# Substitutions in a helical minibinder against an Hsp90 activator homologue

The starting design is a 65-residue minibinder that lays its first helix across the target, with the following loop and second helix adding contacts. The target is an Activator of Hsp90 ATPase homologue 1/2-like C-terminal domain-containing protein from Actinomycetota. Every structure and binding outcome here is computed, not measured.

Target sequence: MSTTTDLVVTRIFDAPRELVYRAFVDPDQLAAWFGPVGFSVPRDSVDIEAKVGGHQRFTMVSDADPAQASPIDATFTEVVENELLVGEQDISAVSSVEGAVMRLRVEFHDEPGGKTRLVLTQGPYAPEIEPMAREGWASSFTKLDTLLA

Starting binder: SKRERLRELRKQLEIVRGAFYKNLARIFYPQTEEDRELVRMLRERYKELMKQIEELEREIEEEEQ

Predicted starting complex, target first:
């Protein structure tokens, strides 16, 4: 069943899709940009194997309150190099909801002028929280812009 | 100054975002009234901060013209 509350974000990056894709799978790059302004990813927390069944693991830490650490531990369910990444994080134990997952799908499309159109789908979301999540991605992507410049 | 206040508000926004990320499971799949209250509190605090930040940004822009 399609989720009723998926967040969809589309963003144009001034870089070819190979470079944009690499920013999501190269541990050094992910550690350099991921998270909204005010958050960091320690390099030693990053462990990525970009293949079906591989993991994307890292921890996002608040600069304002370093005790606020948010671990991410997702498994790739689809990987098409330079085109598509799909991952799921099993949150059934933490949520106490059997089968509960957080899903992230990232598509990388060529755009005229050597640019990339990125389409990100994340869910499920309660509708009242989606704007906060959308703004968080927008903030994160300003850091990705800087990385790719 | 207004720029110092803006920096303070943005730091408070970071704290609200941190609570959001730390509690994603409760936010995605709220099970208790406490979970639902957390979602309401985060949404309301976020809205208040964004309103204050936007108003202050507009004031700073007007003064620089």
């Amino acid at each position: 069943m399609s989720t009723t509350t998926d967040l969809v974000v589309t963003r144009i990056f001034d870089a070819p899709r190979e470079l944009v894709y690499r920013a999501f799978v190269d541990p050094d790059q992910l550690a350099a940009w991921f998270g909204p302004v005010g958050f960091s990813v320690p390099r030693d927390s990053v462990d990525i194997e970009a293949k079906v069944g591989g993991h994307q693991r890292f921890t996002m830490v608040s600069d304002a309150d370093p005790a606020q650490a948010s671990p991410i531990d997702a498994t790739f369910t689809e990987v098409v190099e330079n085109e598509l990444l799909v991952g799921e994080q099993d949150i059934s134990a933490v949520s106490s909801v059997e089968g509960a997952v957080m899903r992230l799908r990232v598509e990388f499309h060529d755009e005229p002028g050597g640019k990339t159109r990125l389409v990100l789908t994340q869910g499920p979301y309660a509708p009242e929280i989606e704007p906060m999540a959308r703004e968080g991605w927008a903030s994160s992507f300003t850091k990705l812009d800087t990385l790719l410049a | 100054s207004k720029r110092e206040r803006l920096r303070e508000l943005r730091k408070q926004l970071e704290i609200v975002r941190g609570a959001f990320y730390k509690n994603l499971a409760r936010i995605f799949y709220p099970q208790t009234e406490e979970d639902r209250e957390l979602v309401r509190m985060l949404r309301e605090r976020y809205k208040e901060l964004m309103k204050q930040i936007e108003e202050l940004e507009r004031e700073i822009e007007e003064e620089e013209q």

The interface is largely nonpolar. Binder R17 and Y21 cover target loop residues P36 and F39, while binder F20 rests on the target helix carrying I129, M132 and A133. Binder F28 and Y29 sit by target P124. Each step modifies the best design so far, and substitutions carry forward only where stated.

## Step 1: Y29L

Y29, in the binder's loop, lies among target I91, V97, A100 and P124 and hydrogen-bonds to the V101 backbone. The predicted effect of Y29L is weaker binding. The variant cannot be placed reliably, though leucine presumably lacks the reach and hydroxyl that suit tyrosine to this site.

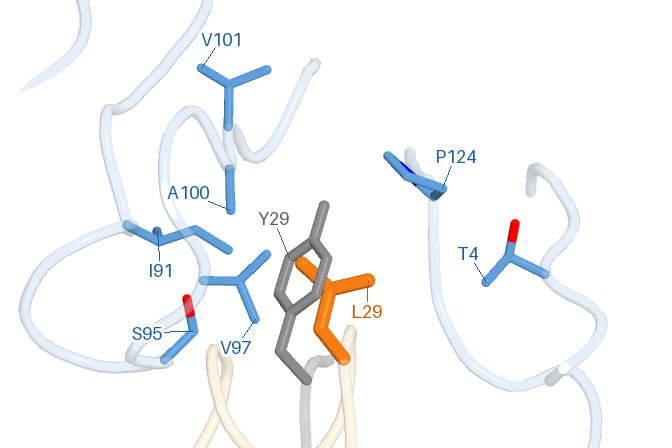
Y29L near target I91, V97 and V101, with the old side chain gray, the new one orange and target residues blue. The close-ups each come from a single predicted structure, whose polar contacts are dashed; the discussion ignores those that don't recur across predictions.

## Step 2: K22Y and L24M

On the binder's first helix, K22 grazes target S70 and L24 rests against target M102. The complex bearing K22Y and L24M is predicted to be looser than the starting one. Its geometry is too uncertain to interpret, and neither substitution can be blamed alone.

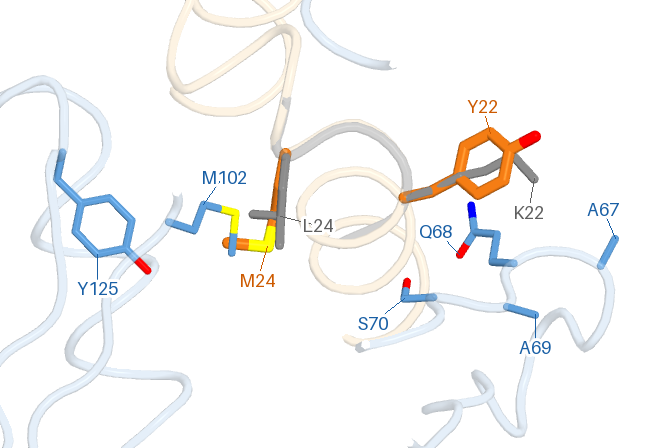
K22Y and L24M near target S70 and M102.

## Step 3: F28N

F28 ends the binder's first helix, against target M102, G123, P124 and Y125. Incorporating F28N is predicted to boost affinity, and it is kept. Asparagine retains these neighbors except G123 and hydrogen-bonds to the P124 backbone, although binder V16 loosens from target M132. The accessible backbone of this target loop probably suits a small amide better than a nonpolar ring.

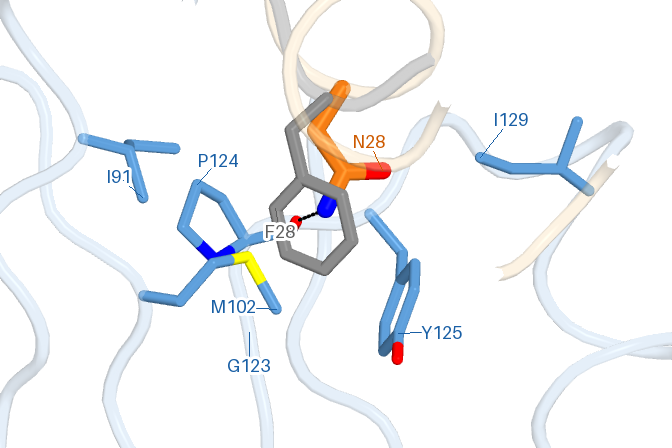
F28N beside target M102, P124 and Y125.

## Step 4: A19Y

Binder A19, on the first helix, only brushes target Q68. With A19Y, predicted affinity stays about where it was. Tyrosine engages Q68 no more than alanine does, so its bulk seems unused, and a new contact between binder K11 and target A64 brings no evident gain.

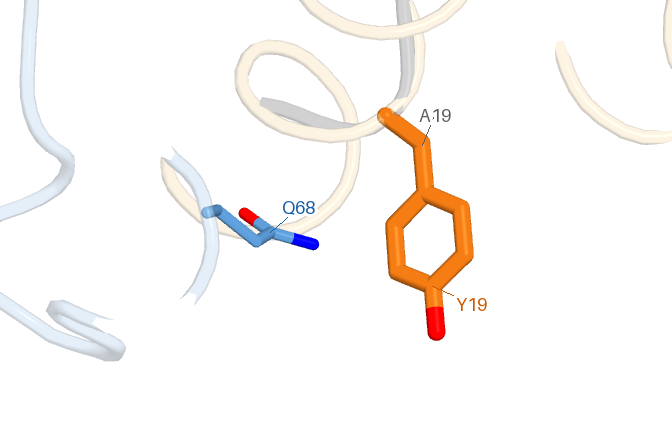
A19Y beside target Q68.

## Step 5: R17M and R43V

Binder R17 lies over target P36 and F39, while R43, on the second helix, meets target E128. The affinity of the variant with R17M and R43V is estimated to be higher than that of the best design so far, and both join F28N. M17 contacts target F39 and M132, V43 stays against E128, and binder N28 leaves target M102. Methionine plausibly suits its nonpolar neighbors better than arginine would, but this step cannot divide the credit.

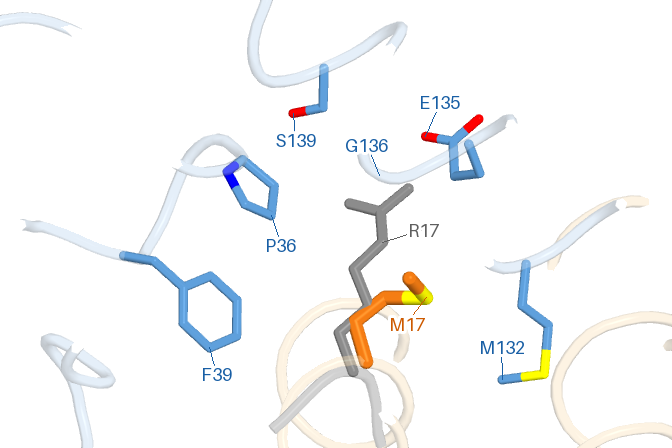
R17M among target P36, F39 and M132.

## Step 6: V16I

V16, on the binder's first helix, now only skims target M132. V16I is expected to make binding neither stronger nor weaker. Isoleucine remains just as marginal, suggesting that one more carbon cannot close the gap.

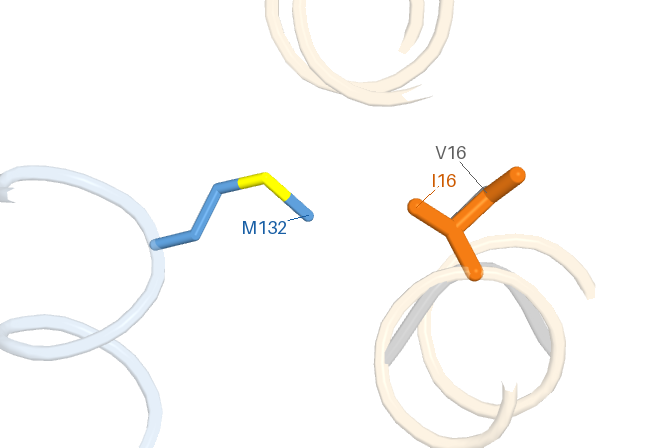
V16I beside target M132.

## Step 7: K22Q

Binder K22 still has only glancing contact with target S70. The complex bearing K22Q is predicted to be about as tight as that of the best design so far. Glutamine hydrogen-bonds to the target A67 backbone, and the backbones of binder Q22 and I15 bond to target S70 and Q68, respectively. These bonds may merely replace ones made with water.

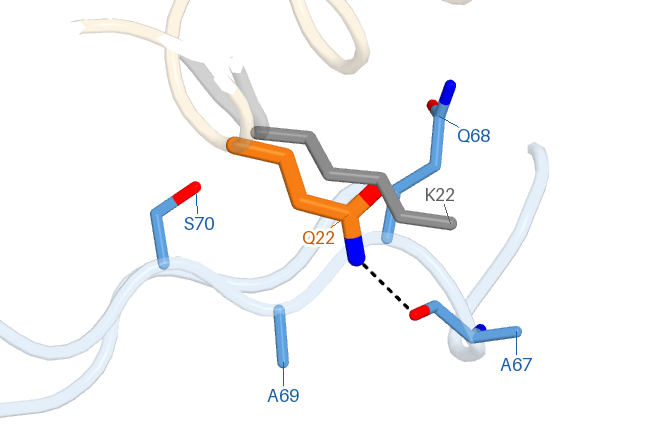
K22Q near target A67, Q68 and S70.

## Step 8: Y21I and Y29Q

Binder Y21 covers target P36, F39 and M60. Binder Y29 now sits among target I91, S95, V97 and A100, still bonded to V101. Incorporating Y21I and Y29Q is predicted to reduce affinity sharply. Isoleucine loses F39, while glutamine loses the V101 bond and hardly engages its surroundings. Stripping two rings from largely nonpolar patches probably explains the cost, though their shares are unknown.

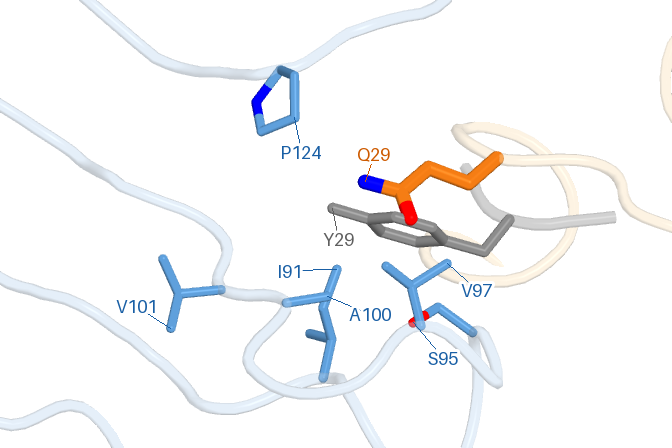
Y29Q near target V97, A100, V101 and P124.

## Step 9: E14F and V39Y

E14, on the binder's first helix, rests on target G38, and V39, on its second, lightly meets target E128 and I129. With E14F and V39Y, predicted affinity falls steeply. Yet F14 adds target V37, and Y39 hydrogen-bonds to E128 and presses against I129. Other contacts also form, while binder Y29 loses its bond to target V101. The contacts do not explain so large a drop.

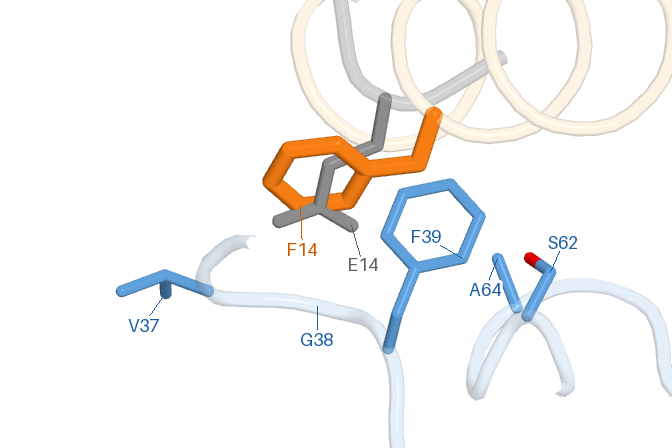
E14F near target V37, G38 and F39.

## Step 10: E14K

Here binder E14, against target G38, changes alone. The E14K variant's affinity is estimated to be close to that of the best design so far. Lysine contacts both V37 and G38 of the target, and this background appears to tolerate the reversed charge.

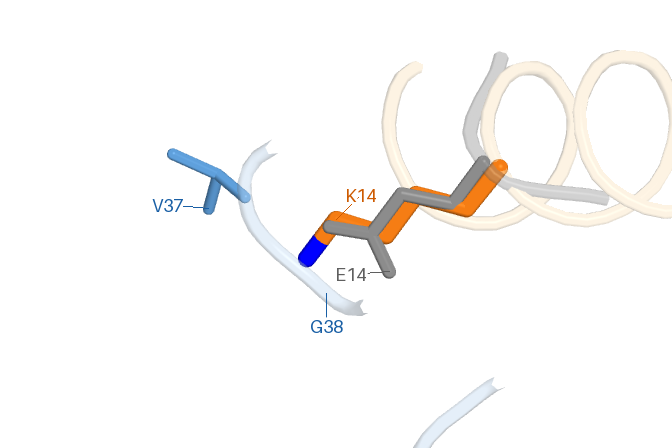
E14K beside target V37 and G38.

## Step 11: G18Q

Binder G18, within the first helix, scarcely reaches target F39 and Q68. The predicted effect of G18Q is much stronger binding, and the substitution is carried forward. Glutamine lies against F39, hydrogen-bonds to target S62 and bonds through its backbone to Q68. It probably fills space that glycine leaves empty, and may also steady the helix.

The interface adjusts elsewhere too. Binder N28 gains target I129 and a bond to the A126 backbone, while binder E14 eases off target G38 and binder Y29 loses its bond to target V101.

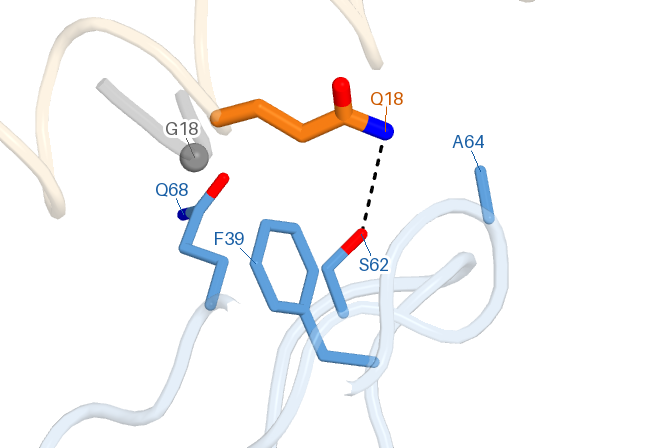
G18Q among target F39, S62 and Q68.

## Step 12: Q31F

Q31, in the binder's loop, now hydrogen-bonds to the backbone of target S95. The complex bearing Q31F is expected to be far looser than that of the best design so far. Phenylalanine contacts target V97 but cannot make that bond, and binder Y46 also loses a bond to the target P131 backbone. The added nonpolar contact apparently cannot compensate.

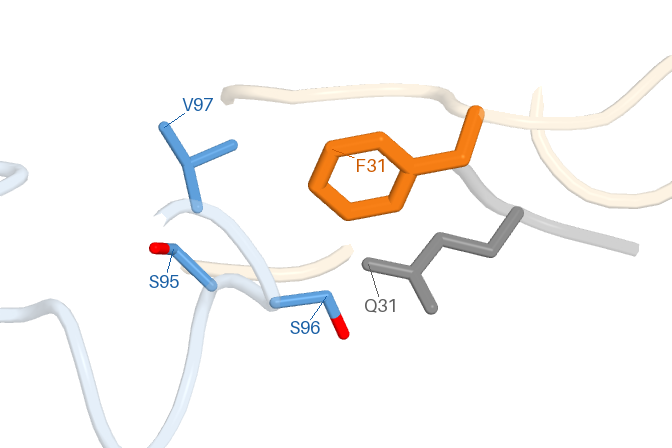
Q31F beside target S95 and V97.

## Step 13: E14K alongside Q18

With Q18 in place, binder E14 sits at the very edge of target V37 and G38. Incorporating E14K here is predicted to reduce affinity greatly. Lysine only grazes V37, and binder V39 loses contact with target E128, small changes that hardly explain the result. Only G18Q separates this background from that of step 10, so tolerance at one position can depend on a residue a helical turn away.

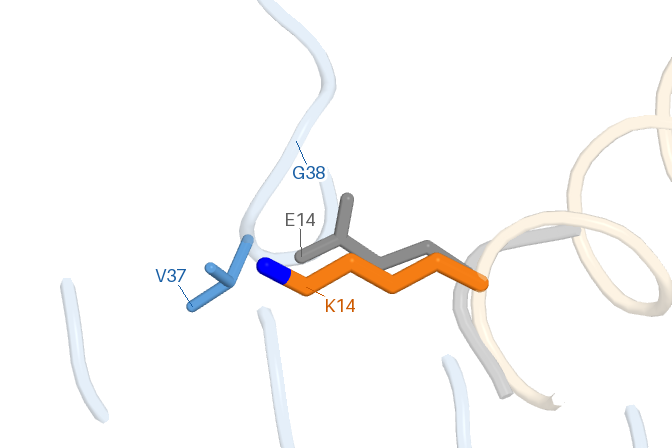
E14K near target V37 and G38.

## Step 14: V43R

Binder V43 leans on target E128, and this substitution restores the starting arginine. With V43R, predicted affinity falls markedly. Arginine still contacts E128 but shows no salt bridge, while binder N28 gives up target A126 and I129 and returns to M102. The compact valine may let the binder seat better along this target helix. This supports valine in its own right, whereas M17 remains untested alone.

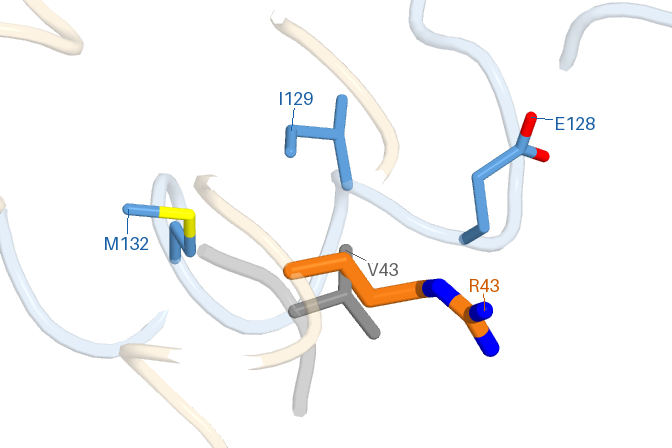
V43R near target E128, I129 and M132.

## Step 15: Y46F

Y46, on the binder's second helix, lies against target P131, M132 and E135 and hydrogen-bonds to the P131 backbone. The Y46F variant's affinity is estimated to be close to that of the best design so far. Phenylalanine keeps those neighbors without the bond, and binder M50 picks up E135. The hydroxyl therefore seems dispensable.

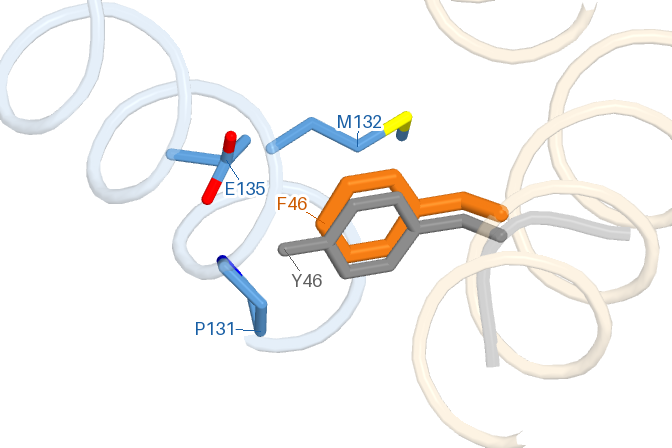
Y46F beside target P131, M132 and E135.

## Step 16: F20A

Binder F20 spans target I129, M132 and A133 from the first helix. The predicted effect of F20A is much weaker binding. Alanine keeps only a faint contact with M132, and binder N28 loses target A126 and I129. Removing the ring probably uncovers a hydrophobic patch and unsettles the neighboring interface.

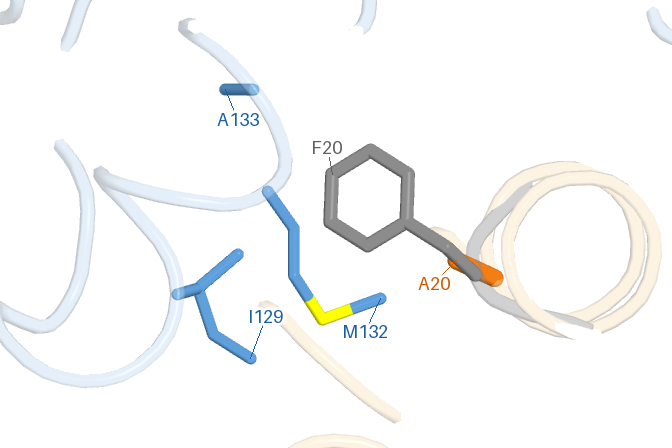
F20A near target I129, M132 and A133.

## The resulting design and what the target favors

The best design overall carries R17M, G18Q, F28N and R43V, and is predicted to bind far more strongly than the start.

Final binder: SKRERLRELRKQLEIVMQAFYKNLARINYPQTEEDRELVRMLVERYKELMKQIEELEREIEEEEQ

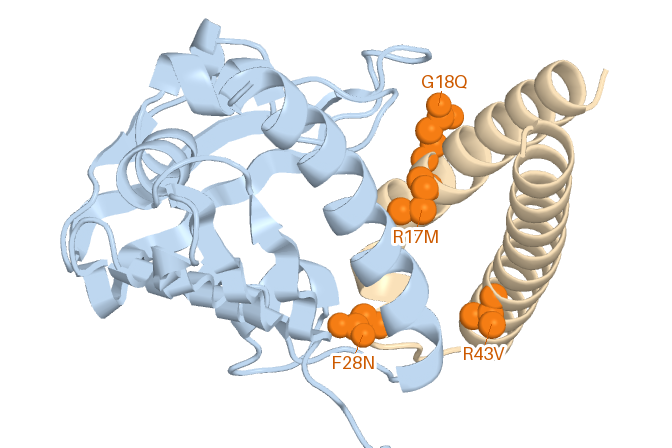
The whole final complex, with the target pale blue, the binder pale orange and side chains that differ from the start as orange spheres.

The predictions favor aromatic side chains on the target's nonpolar patches: binder F20 against target I129, M132 and A133, and binder Y29 among target I91, V97 and A100. Binder Y21, over target P36, F39 and M60, probably belongs with them, though it is never changed alone. At binder position 46, tyrosine and phenylalanine serve about equally.

Around these rings, the predictions favor amides that reach polar partners: binder Q18 for target S62, N28 for the target backbone at P124 and A126, and Q31 for that at S95. They prefer valine to arginine at binder position 43, despite the acidic neighbor, and are compatible with methionine at 17.

They argue against shrinking binder F20 or Y29, placing phenylalanine at 28 or 31, or putting lysine at 14 once Q18 is present. The pairs K22Y with L24M and E14F with V39Y are also disfavored, while V16I, A19Y and K22Q offer no evident benefit. Extra contacts alone are a poor guide to predicted affinity on this surface.